How can a nanobody grip a surface where greasy side chains, exposed backbone groups and charges lie side by side? Covering the hydrophobic parts can pay, but any polar group buried along the way needs a partner to replace the water it loses. The target here is a bacterial YcfA family protein, possibly a single domain of it.

Target sequence: MGGPRKTRAVRAALLSKGFIADDTHHEMFWLVVEGRKTSIRTRISHGVAEYGDNLLALVARQAGLSKQELYRLIDCPMDAEKLKRLLVERGKVRL

Starting nanobody: DVQLVESGGGLVQPGGSLRLSCAASESIIRNNNMAWYRQGPGEQRELVAVISLKGKGYYADSVKGRFTISRDNAKNMVYLLMSNLRPEDTAVYYCNRMGGTPWGQGTQVTVSS

In silico complex, binder last:
């Protein structure tokens, strides 16, 4: 679980796991839990074809995850329910 | 309690269309980003489409261009219009607040020749 990921794959993973794009700033993505936006947000640029190690580390930090956990999110082992539980346990999301 | 009732599923041939309906309370429909999910046999439930509070639709890549999510706040309904259906779309479909629980019973969609 390493190496770059296509930007499109990162965006698709975020959507599939509970994020939506901001209505105004389409590069910003917000995690939605219990129907409402949380304070968890990250930016995925339209002008970057691949996200390498440093950019993925930034996305992971913004999402409240380790880089390894972000790889699991992108690569499908982590689903939206696991993400929710993890962030609630870490105090990053309140229900 | 959150009460969610999905309907409109059925058996269709590949290339066919269905419209799913989701009834929920006024407070659920009007106050939340709403979503459709689906779960195939032995699979995890996956997000299919979202409709935001402002009415903007978001879609999983696998259904983009074929499915349309909409809401009717006056009737407390969310809909999923599915067209050009494929065998891979076979699943139980659920609606909910995006990222929410509990789940309704869902409605079965079966795409088979």
């Amino acid at each position: 679980m390493g190496g770059p990921r296509k930007t499109r794959a990162v965006r698709a993973a975020l959507l599939s796991k509970g994020f939506i794009a901001d209505d105004t700033h389409h590069e910003m993505f917000w995690l939605v839990v219990e129907g409402r936006k949380t304070s968890i947000r990250t930016r995925i640029s339209h002008g970057v074809a691949e996200y390498g190690d440093n950019l993925l580390a930034l996305v992971a930090r913004q999402a409240g995850l380790s880089k390894q956990e972000l790889y699991r999110l992108i690569d499908c082992p982590m689903d939206a329910e696991k993400l929710k539980r993890l962030l609630v346990e870490r105090g990053k999301v309140r229900l | 309690d959150v009460q969610l009732v999905e309907s409109g599923g059925g058996l269709v041939q590949p290339g066919g269309s269905l419209r799913l309906s989701c009834a929920a309370s006024e407070s659920i429909i009007r106050n939340n980003n709403m979503a459709w999910y689906r779960q195939g046999p032995g699979e995890q439930r996956e997000l299919v489409a979202v409709i935001s509070l402002k009415g903007k639709g978001y879609y999983a890549d696998s259904v983009k261009g074929r499915f349309t999510i909409s809401r009717d706040n006056a009737k407390n309904m969310v809909y999923l219009l599915m067209s050009n259906l494929r065998p891979e779309d076979t699943a139980v479909y659920y609606c909910n607040r995006m990222g929410g629980t509990p789940w309704g019973q869902g409605t079965q969609v079966t795409v088979s020749s």

All structures and binding outcomes here come from prediction, and none has been measured. Residues are numbered sequentially along each chain, without an antibody numbering scheme.

At the start, the binder's CDR1 touches target G35 and R36, while CDR3 reaches G18 to I20, V32, E34 and G35. CDR2 lies against target I20, A21 and D23, and the framework meets R8, L15 and S16. Each round mutates the binder and compares the result with the parent sequence, the best design so far.

What happens when round 1 combines N33D in CDR1 with Y58V in CDR2?

Prediction: Predicted affinity falls sharply. In the parent, binder N33 hydrogen bonds to target G35, while Y58 rests on target I20 and A21 and bonds to A21 and D23. The variant has no reliable docked structure. Valine lacks tyrosine's reach and hydroxyl, but either mutation could be responsible.

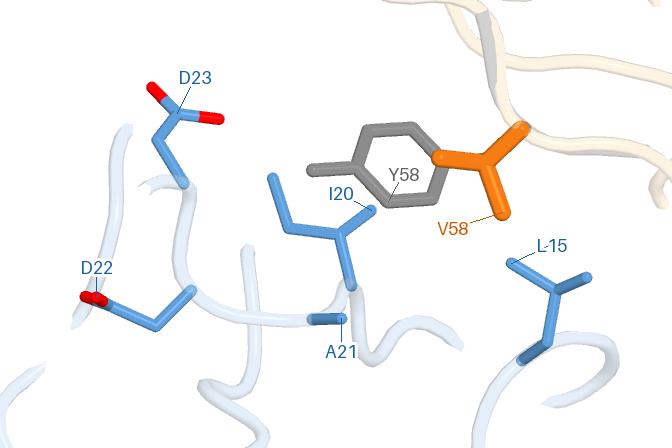
Y58V laid onto the parent's pose near target I20, A21 and D23, with the old side chain gray, the new one orange and target residues blue. Throughout, dashed lines are the polar contacts of just the one model drawn; the text follows the consensus of the predictions, so the two can differ.

Round 2 pairs Y58W with G99F in CDR3. How do two large aromatic side chains fare?

Prediction: The predicted effect is strongly negative. Binder G99 forms a backbone hydrogen bond with target E34, and Y58 bonds to target A21 and D23, but the variant cannot be placed with confidence. Crowding at either position is a possible cause.

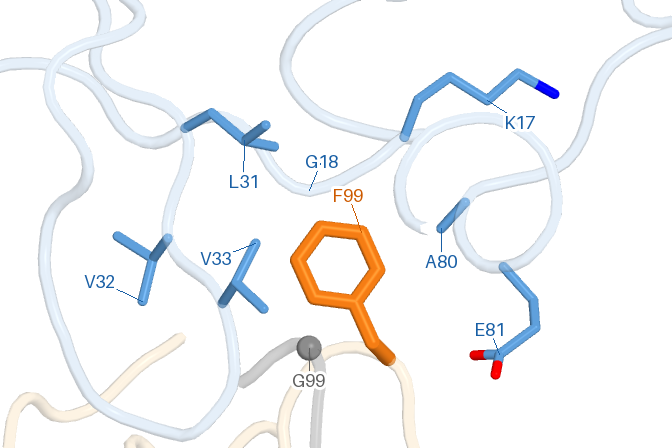
G99F near target G18, V32 and V33.

What does Y58Q do on its own in round 3?

Prediction: It is predicted to be severely damaging. No dependable pose emerges, so the tyrosine's contacts with target I20, A21 and D23 have no clear replacement. Glutamine can also hydrogen bond, which suggests that this ability alone is not enough in this parent.

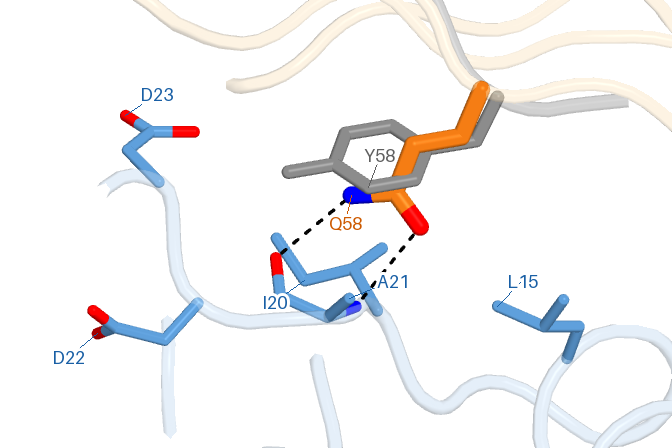
Y58Q near target I20, A21 and D23.

Round 4 puts an amide side chain into CDR3 with G99N. What follows?

Prediction: Predicted affinity rises. Binder N99 keeps glycine's backbone bond to target E34, adds a hydrogen bond to the backbone of target V32, and bonds to target K84 through its own backbone. Nearby, binder T101 gains hydrogen bonds to E34. A small polar side chain seems well suited to these exposed backbone groups, and G99N joins the parent sequence.

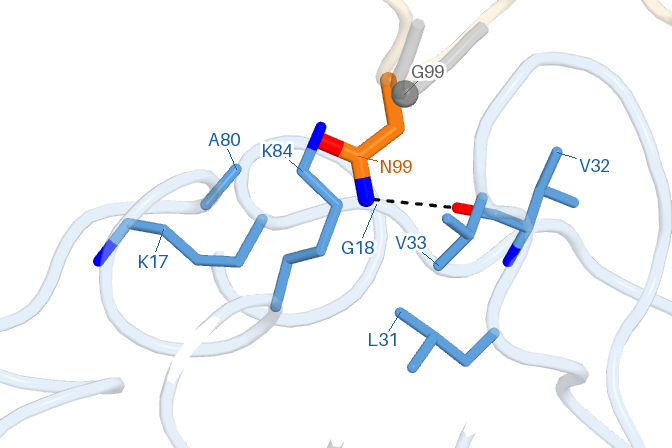
G99N near target G18, V32 and K84.

How does the binder respond in round 5 to K54R in CDR2 together with R97N in CDR3?

Prediction: Predicted affinity drops steeply. In the parent, binder K54 touches target D23 and R97 forms a salt bridge with target E34. The variant yields no trustworthy complex. K54R preserves a positive charge whereas R97N removes one, making the latter the likelier, though unproven, cause.

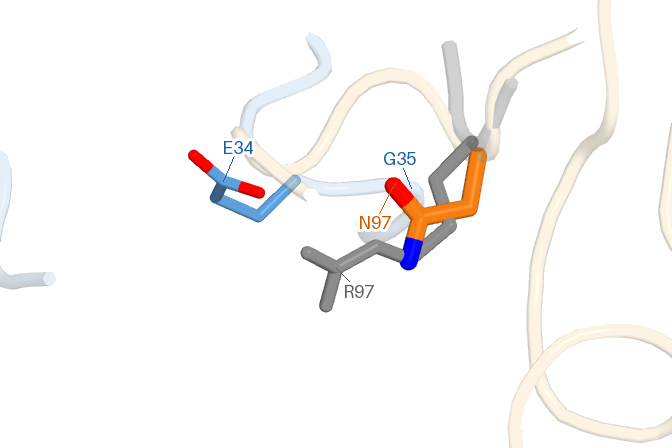
R97N laid onto the parent's pose beside target E34 and G35.

Round 6 brings N32H to CDR1 and M98Q to CDR3. What is their joint effect?

Prediction: The pair is predicted to be advantageous. Binder N32 lay against target G35, and histidine extends that contact to R36. Binder Q98 gives up methionine's packing against target G18 and I20 but hydrogen bonds to the F19 backbone, keeping the V32 contact and the backbone bonds to E34 and G35.

Elsewhere, binder S52 gains a bond to target D23, N99 meets target G18, and N33 trades one of its G35 bonds for packing. Glutamine may help by satisfying a backbone group that methionine only covers, but the credit cannot be divided. Both mutations are carried forward.

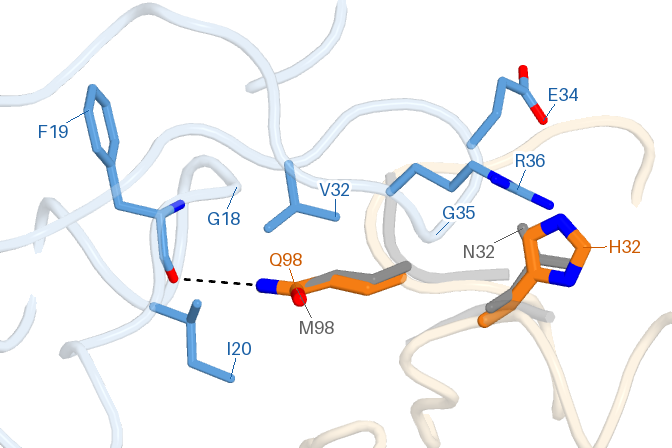
M98Q and N32H near target F19, V32, G35 and R36.

What comes of Q98R in round 7?

Prediction: The predicted effect is heavily negative. Binder Q98 fits against target V32 and bonds to the F19 backbone, whereas the arginine variant finds no convincing pose. A longer, charged side chain is probably hard to accommodate in this partly hydrophobic spot.

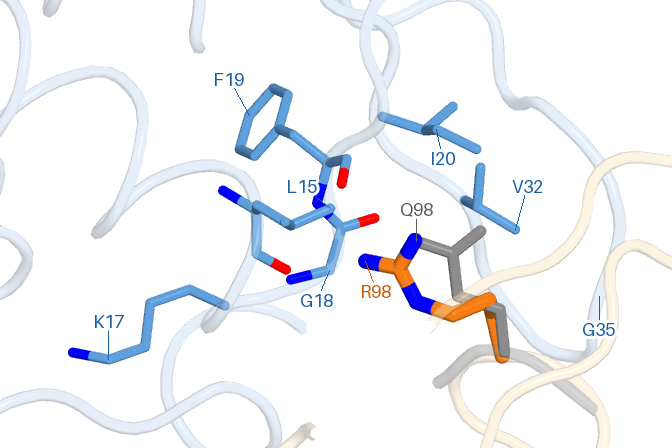
Q98R laid onto the parent's pose among target G18, F19, I20 and V32.

Round 8 tries N33F in CDR1 with Y59M in CDR2. Which way does the design move?

Prediction: Predicted affinity falls. Binder F33 retains asparagine's backbone bond and packing at target G35, and also reaches V32 and K37. However, M59 loses tyrosine's faint touch on target L15, binder L47 leaves L15 and S16, and S52 loses its bond to D23. The added bulk may shift the binder, though neither mutation is isolated.

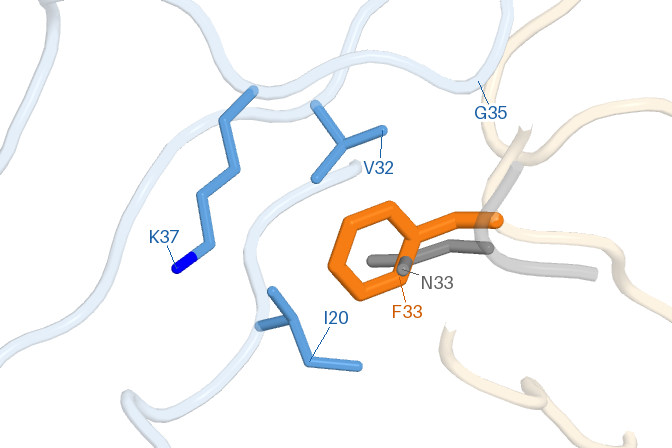
N33F near target I20, V32, G35 and K37.

In round 9, what does S52Y do in CDR2?

Prediction: This mutation is predicted to be damaging. Serine's hydrogen bond to target D23 gives way to tyrosine packing against I20. Meanwhile, binder V50 loses its own contact with I20, L47 leaves target L15, and K56 stops packing against D23. The ring appears to displace more than it adds.

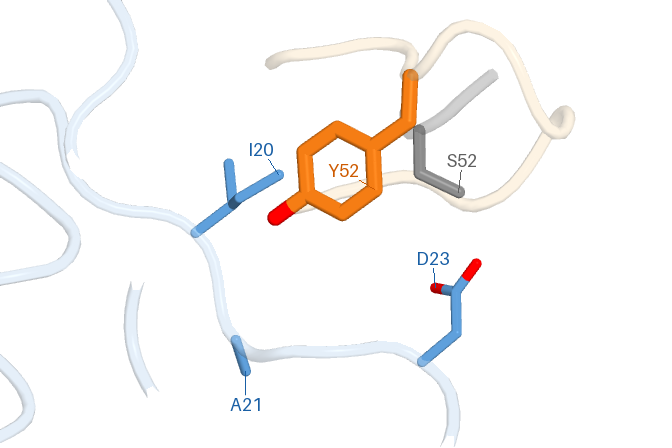
S52Y near target I20, A21 and D23.

Round 10 replaces two positive residues, through K56F in CDR2 and R97H in CDR3. What results?

Prediction: Predicted affinity falls a long way. In the parent, binder K56 lies against target D23 and bonds to H26, while R97 pairs with target E34. The variant's position is too uncertain to read. Both mutations remove charge near an acidic residue, and this round cannot separate them.

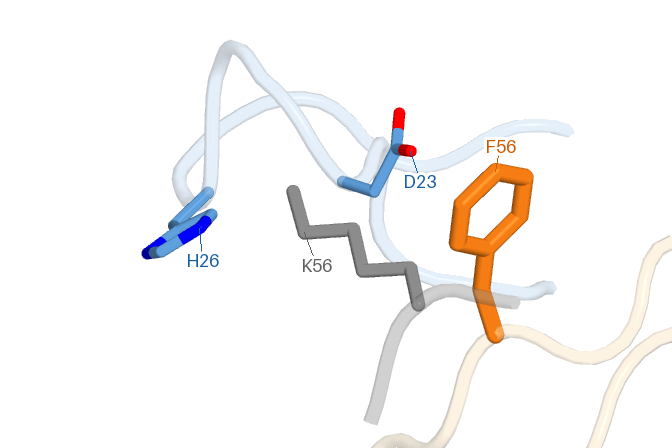
K56F beside target D23 and H26.

What is the effect of removing a hydroxyl with Y59F in round 11?

Prediction: The change is predicted to be tolerated. Tyrosine and phenylalanine both just graze target L15, so the hydroxyl seems to contribute little. With no clear gain, the parent keeps Y59.

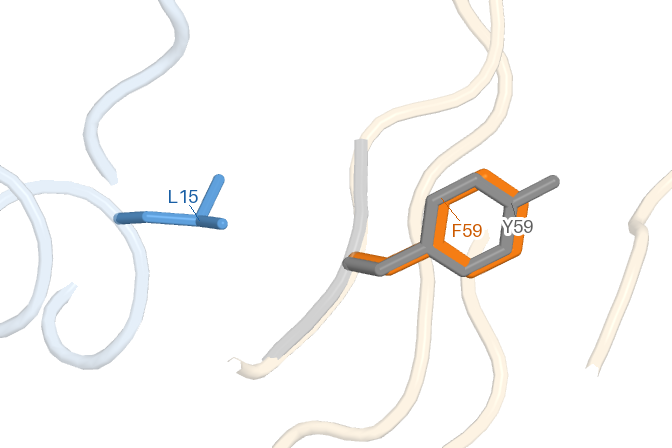
Y59F beside target L15.

How does K56H fare in round 12?

Prediction: Predicted affinity is about level. Histidine still lies against target D23 and now hydrogen bonds to it, in place of lysine's bond to target H26. One polar contact replaces another, and the parent stays as it is.

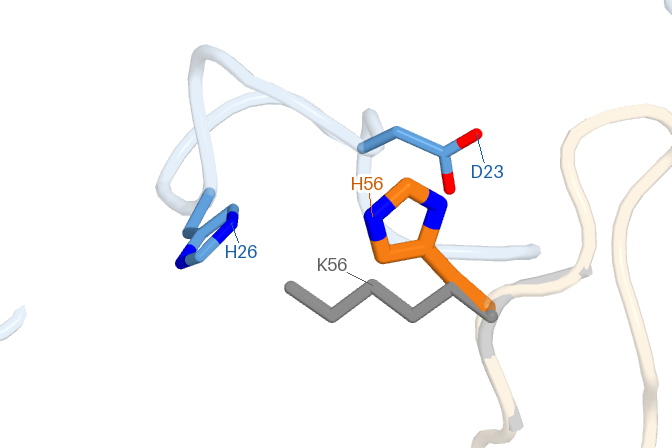
K56H beside target D23 and H26.

Round 13 makes R97H alone. What happens?

Prediction: It is predicted to be highly damaging. Arginine packs against target E34 and forms a salt bridge with it, while the histidine variant has no credible pose. Histidine is shorter and mostly neutral, so it probably cannot maintain that pairing. This mutation would be enough to account for round 10.

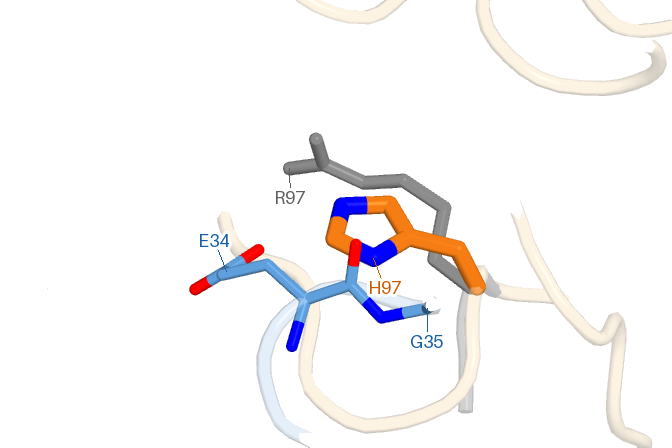
R97H laid onto the parent's pose beside target E34 and G35.

What if round 14 removes a side chain altogether, with K56G?

Prediction: The predicted effect is roughly neutral. Glycine only brushes target D23 and loses lysine's bond to H26. Those contacts apparently add little, perhaps because a flexible lysine is nearly as well off in water. The parent retains K56.

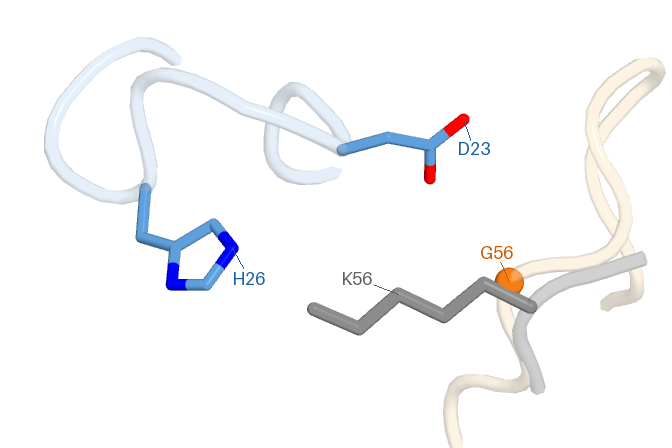
K56G beside target D23 and H26.

Round 15 places an acid in CDR2 with Y58E. How does the design respond?

Prediction: Predicted affinity barely changes. Glutamate keeps tyrosine's packing against target L15 and I20 but loses the A21 contact and both hydrogen bonds. Binder K54 takes over from K56 in packing against target D23. The contacts do not explain why glutamate is tolerated when glutamine was not, although the parent has changed since round 3. Y58 is kept.

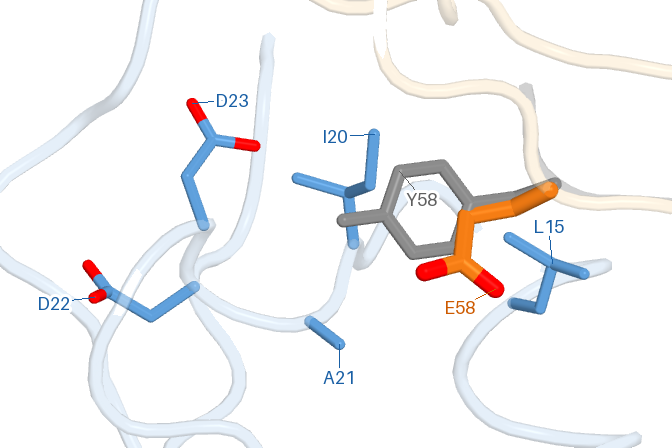
Y58E near target L15, I20, A21 and D23.

What do the reversion H32N and the mutation Q98W do together in round 16?

Prediction: The predicted effect is markedly negative. Binder N32 keeps target G35 but loses R36. Binder W98 retains the V32 contact and F19 bond and reaches target L15 and G18, yet loses the backbone bond to E34. Packing also disappears between binder N33, L47 and K56 and target G35, S16 and D23, respectively. Tryptophan may wedge the loop out of place, but the reversion could contribute too.

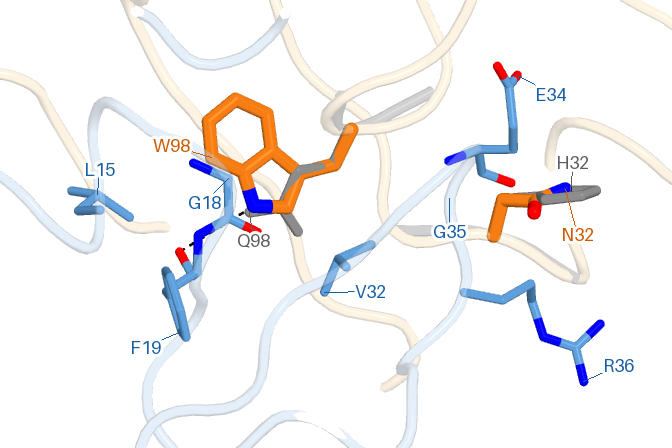
Q98W and H32N near target G18, F19, E34, G35 and R36.

In round 17, what follows from G100E in CDR3?

Prediction: Predicted affinity plunges. Binder G100 makes only a glancing contact with target E34, yet the variant cannot be docked reliably. Glutamate may repel E34, or the loop may need a backbone shape that glycine adopts most easily.

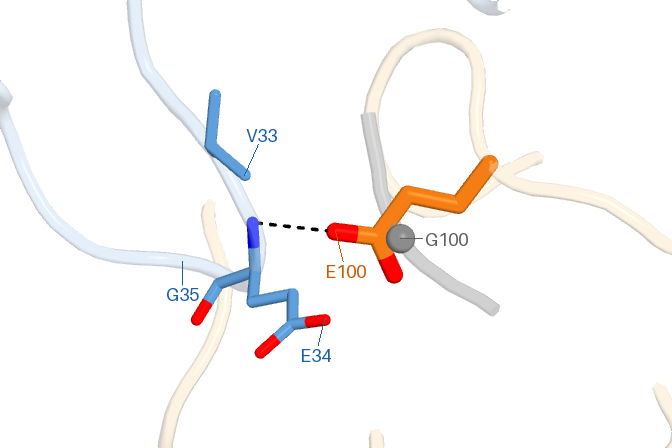
G100E near target V33, E34 and G35.

Round 18 makes two CDR2 mutations, V50Y and Y58I. What is the outcome?

Prediction: The pair is predicted to be very damaging. Binder Y50 touches target I20, as valine did, but I58 keeps none of tyrosine's contacts with L15, I20, A21 and D23. Binder L47 also leaves L15, S52 loses its D23 bond, and K56 stops packing there. A larger residue at 50 and a shorter one at 58 may each spoil the fit.

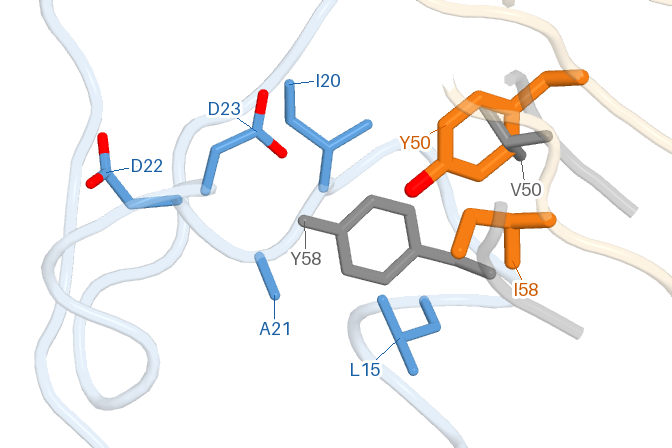
Y58I and V50Y near target L15, I20, A21 and D23.

How do Y59L and G100P fare together in round 19?

Prediction: The predicted effect is deeply negative. Binder Y59 and G100 only skim target L15 and E34, respectively, but the variant has no well-defined pose. Proline restricts the backbone, which would fit a need for glycine at 100, although Y59L may share the blame.

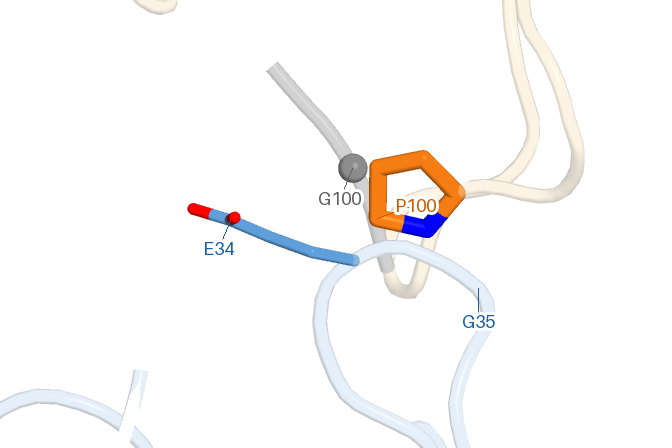
G100P near target E34 and G35.

The best design overall is the one from round 6. It carries N32H, M98Q and G99N, and its predicted affinity is far above the starting design's, with a confidently modelled interface.

Final nanobody: DVQLVESGGGLVQPGGSLRLSCAASESIIRNHNMAWYRQGPGEQRELVAVISLKGKGYYADSVKGRFTISRDNAKNMVYLLMSNLRPEDTAVYYCNRQNGTPWGQGTQVTVSS

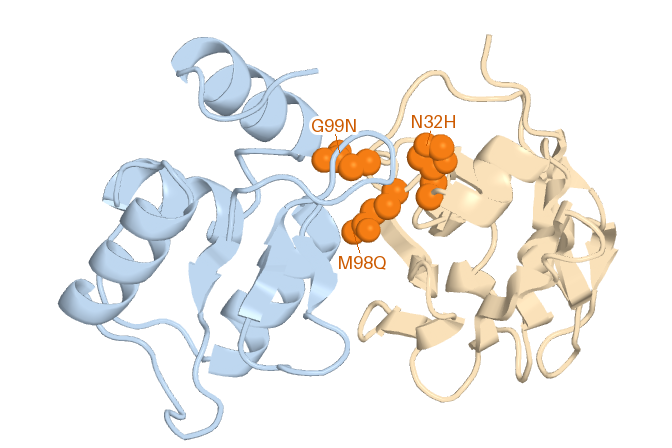
The whole final complex, with the target pale blue, the binder pale orange and side chains that differ from the start as orange spheres.

What, then, does this target want from a binder? The predictions favor a CDR3 that pairs with exposed target backbone and surrounds E34. Binder R97 supplies a long, positive side chain for the salt bridge. Neutral amides at 98 and 99 bond to the backbone of target F19 and V32, glycine suits 100, and T101 adds bonds to E34. In CDR1, binder H32 and N33 cover target G35 and R36, though histidine's separate benefit is unknown.

On the other side, the predictions favor binder L47, V50 and Y58 over the hydrophobic patch of target L15 and I20, with a small, polar S52 facing D23. Position 56 accepts histidine or glycine, 59 accepts phenylalanine, and 58 accepts glutamate in the improved parent, all without gain. They argue against removing arginine at 97, putting arginine at 98, replacing glycine at 100, or adding a ring at 52. Bulky aromatics at 33, 50, 98 and 99 also warrant caution, although each appears only alongside another mutation.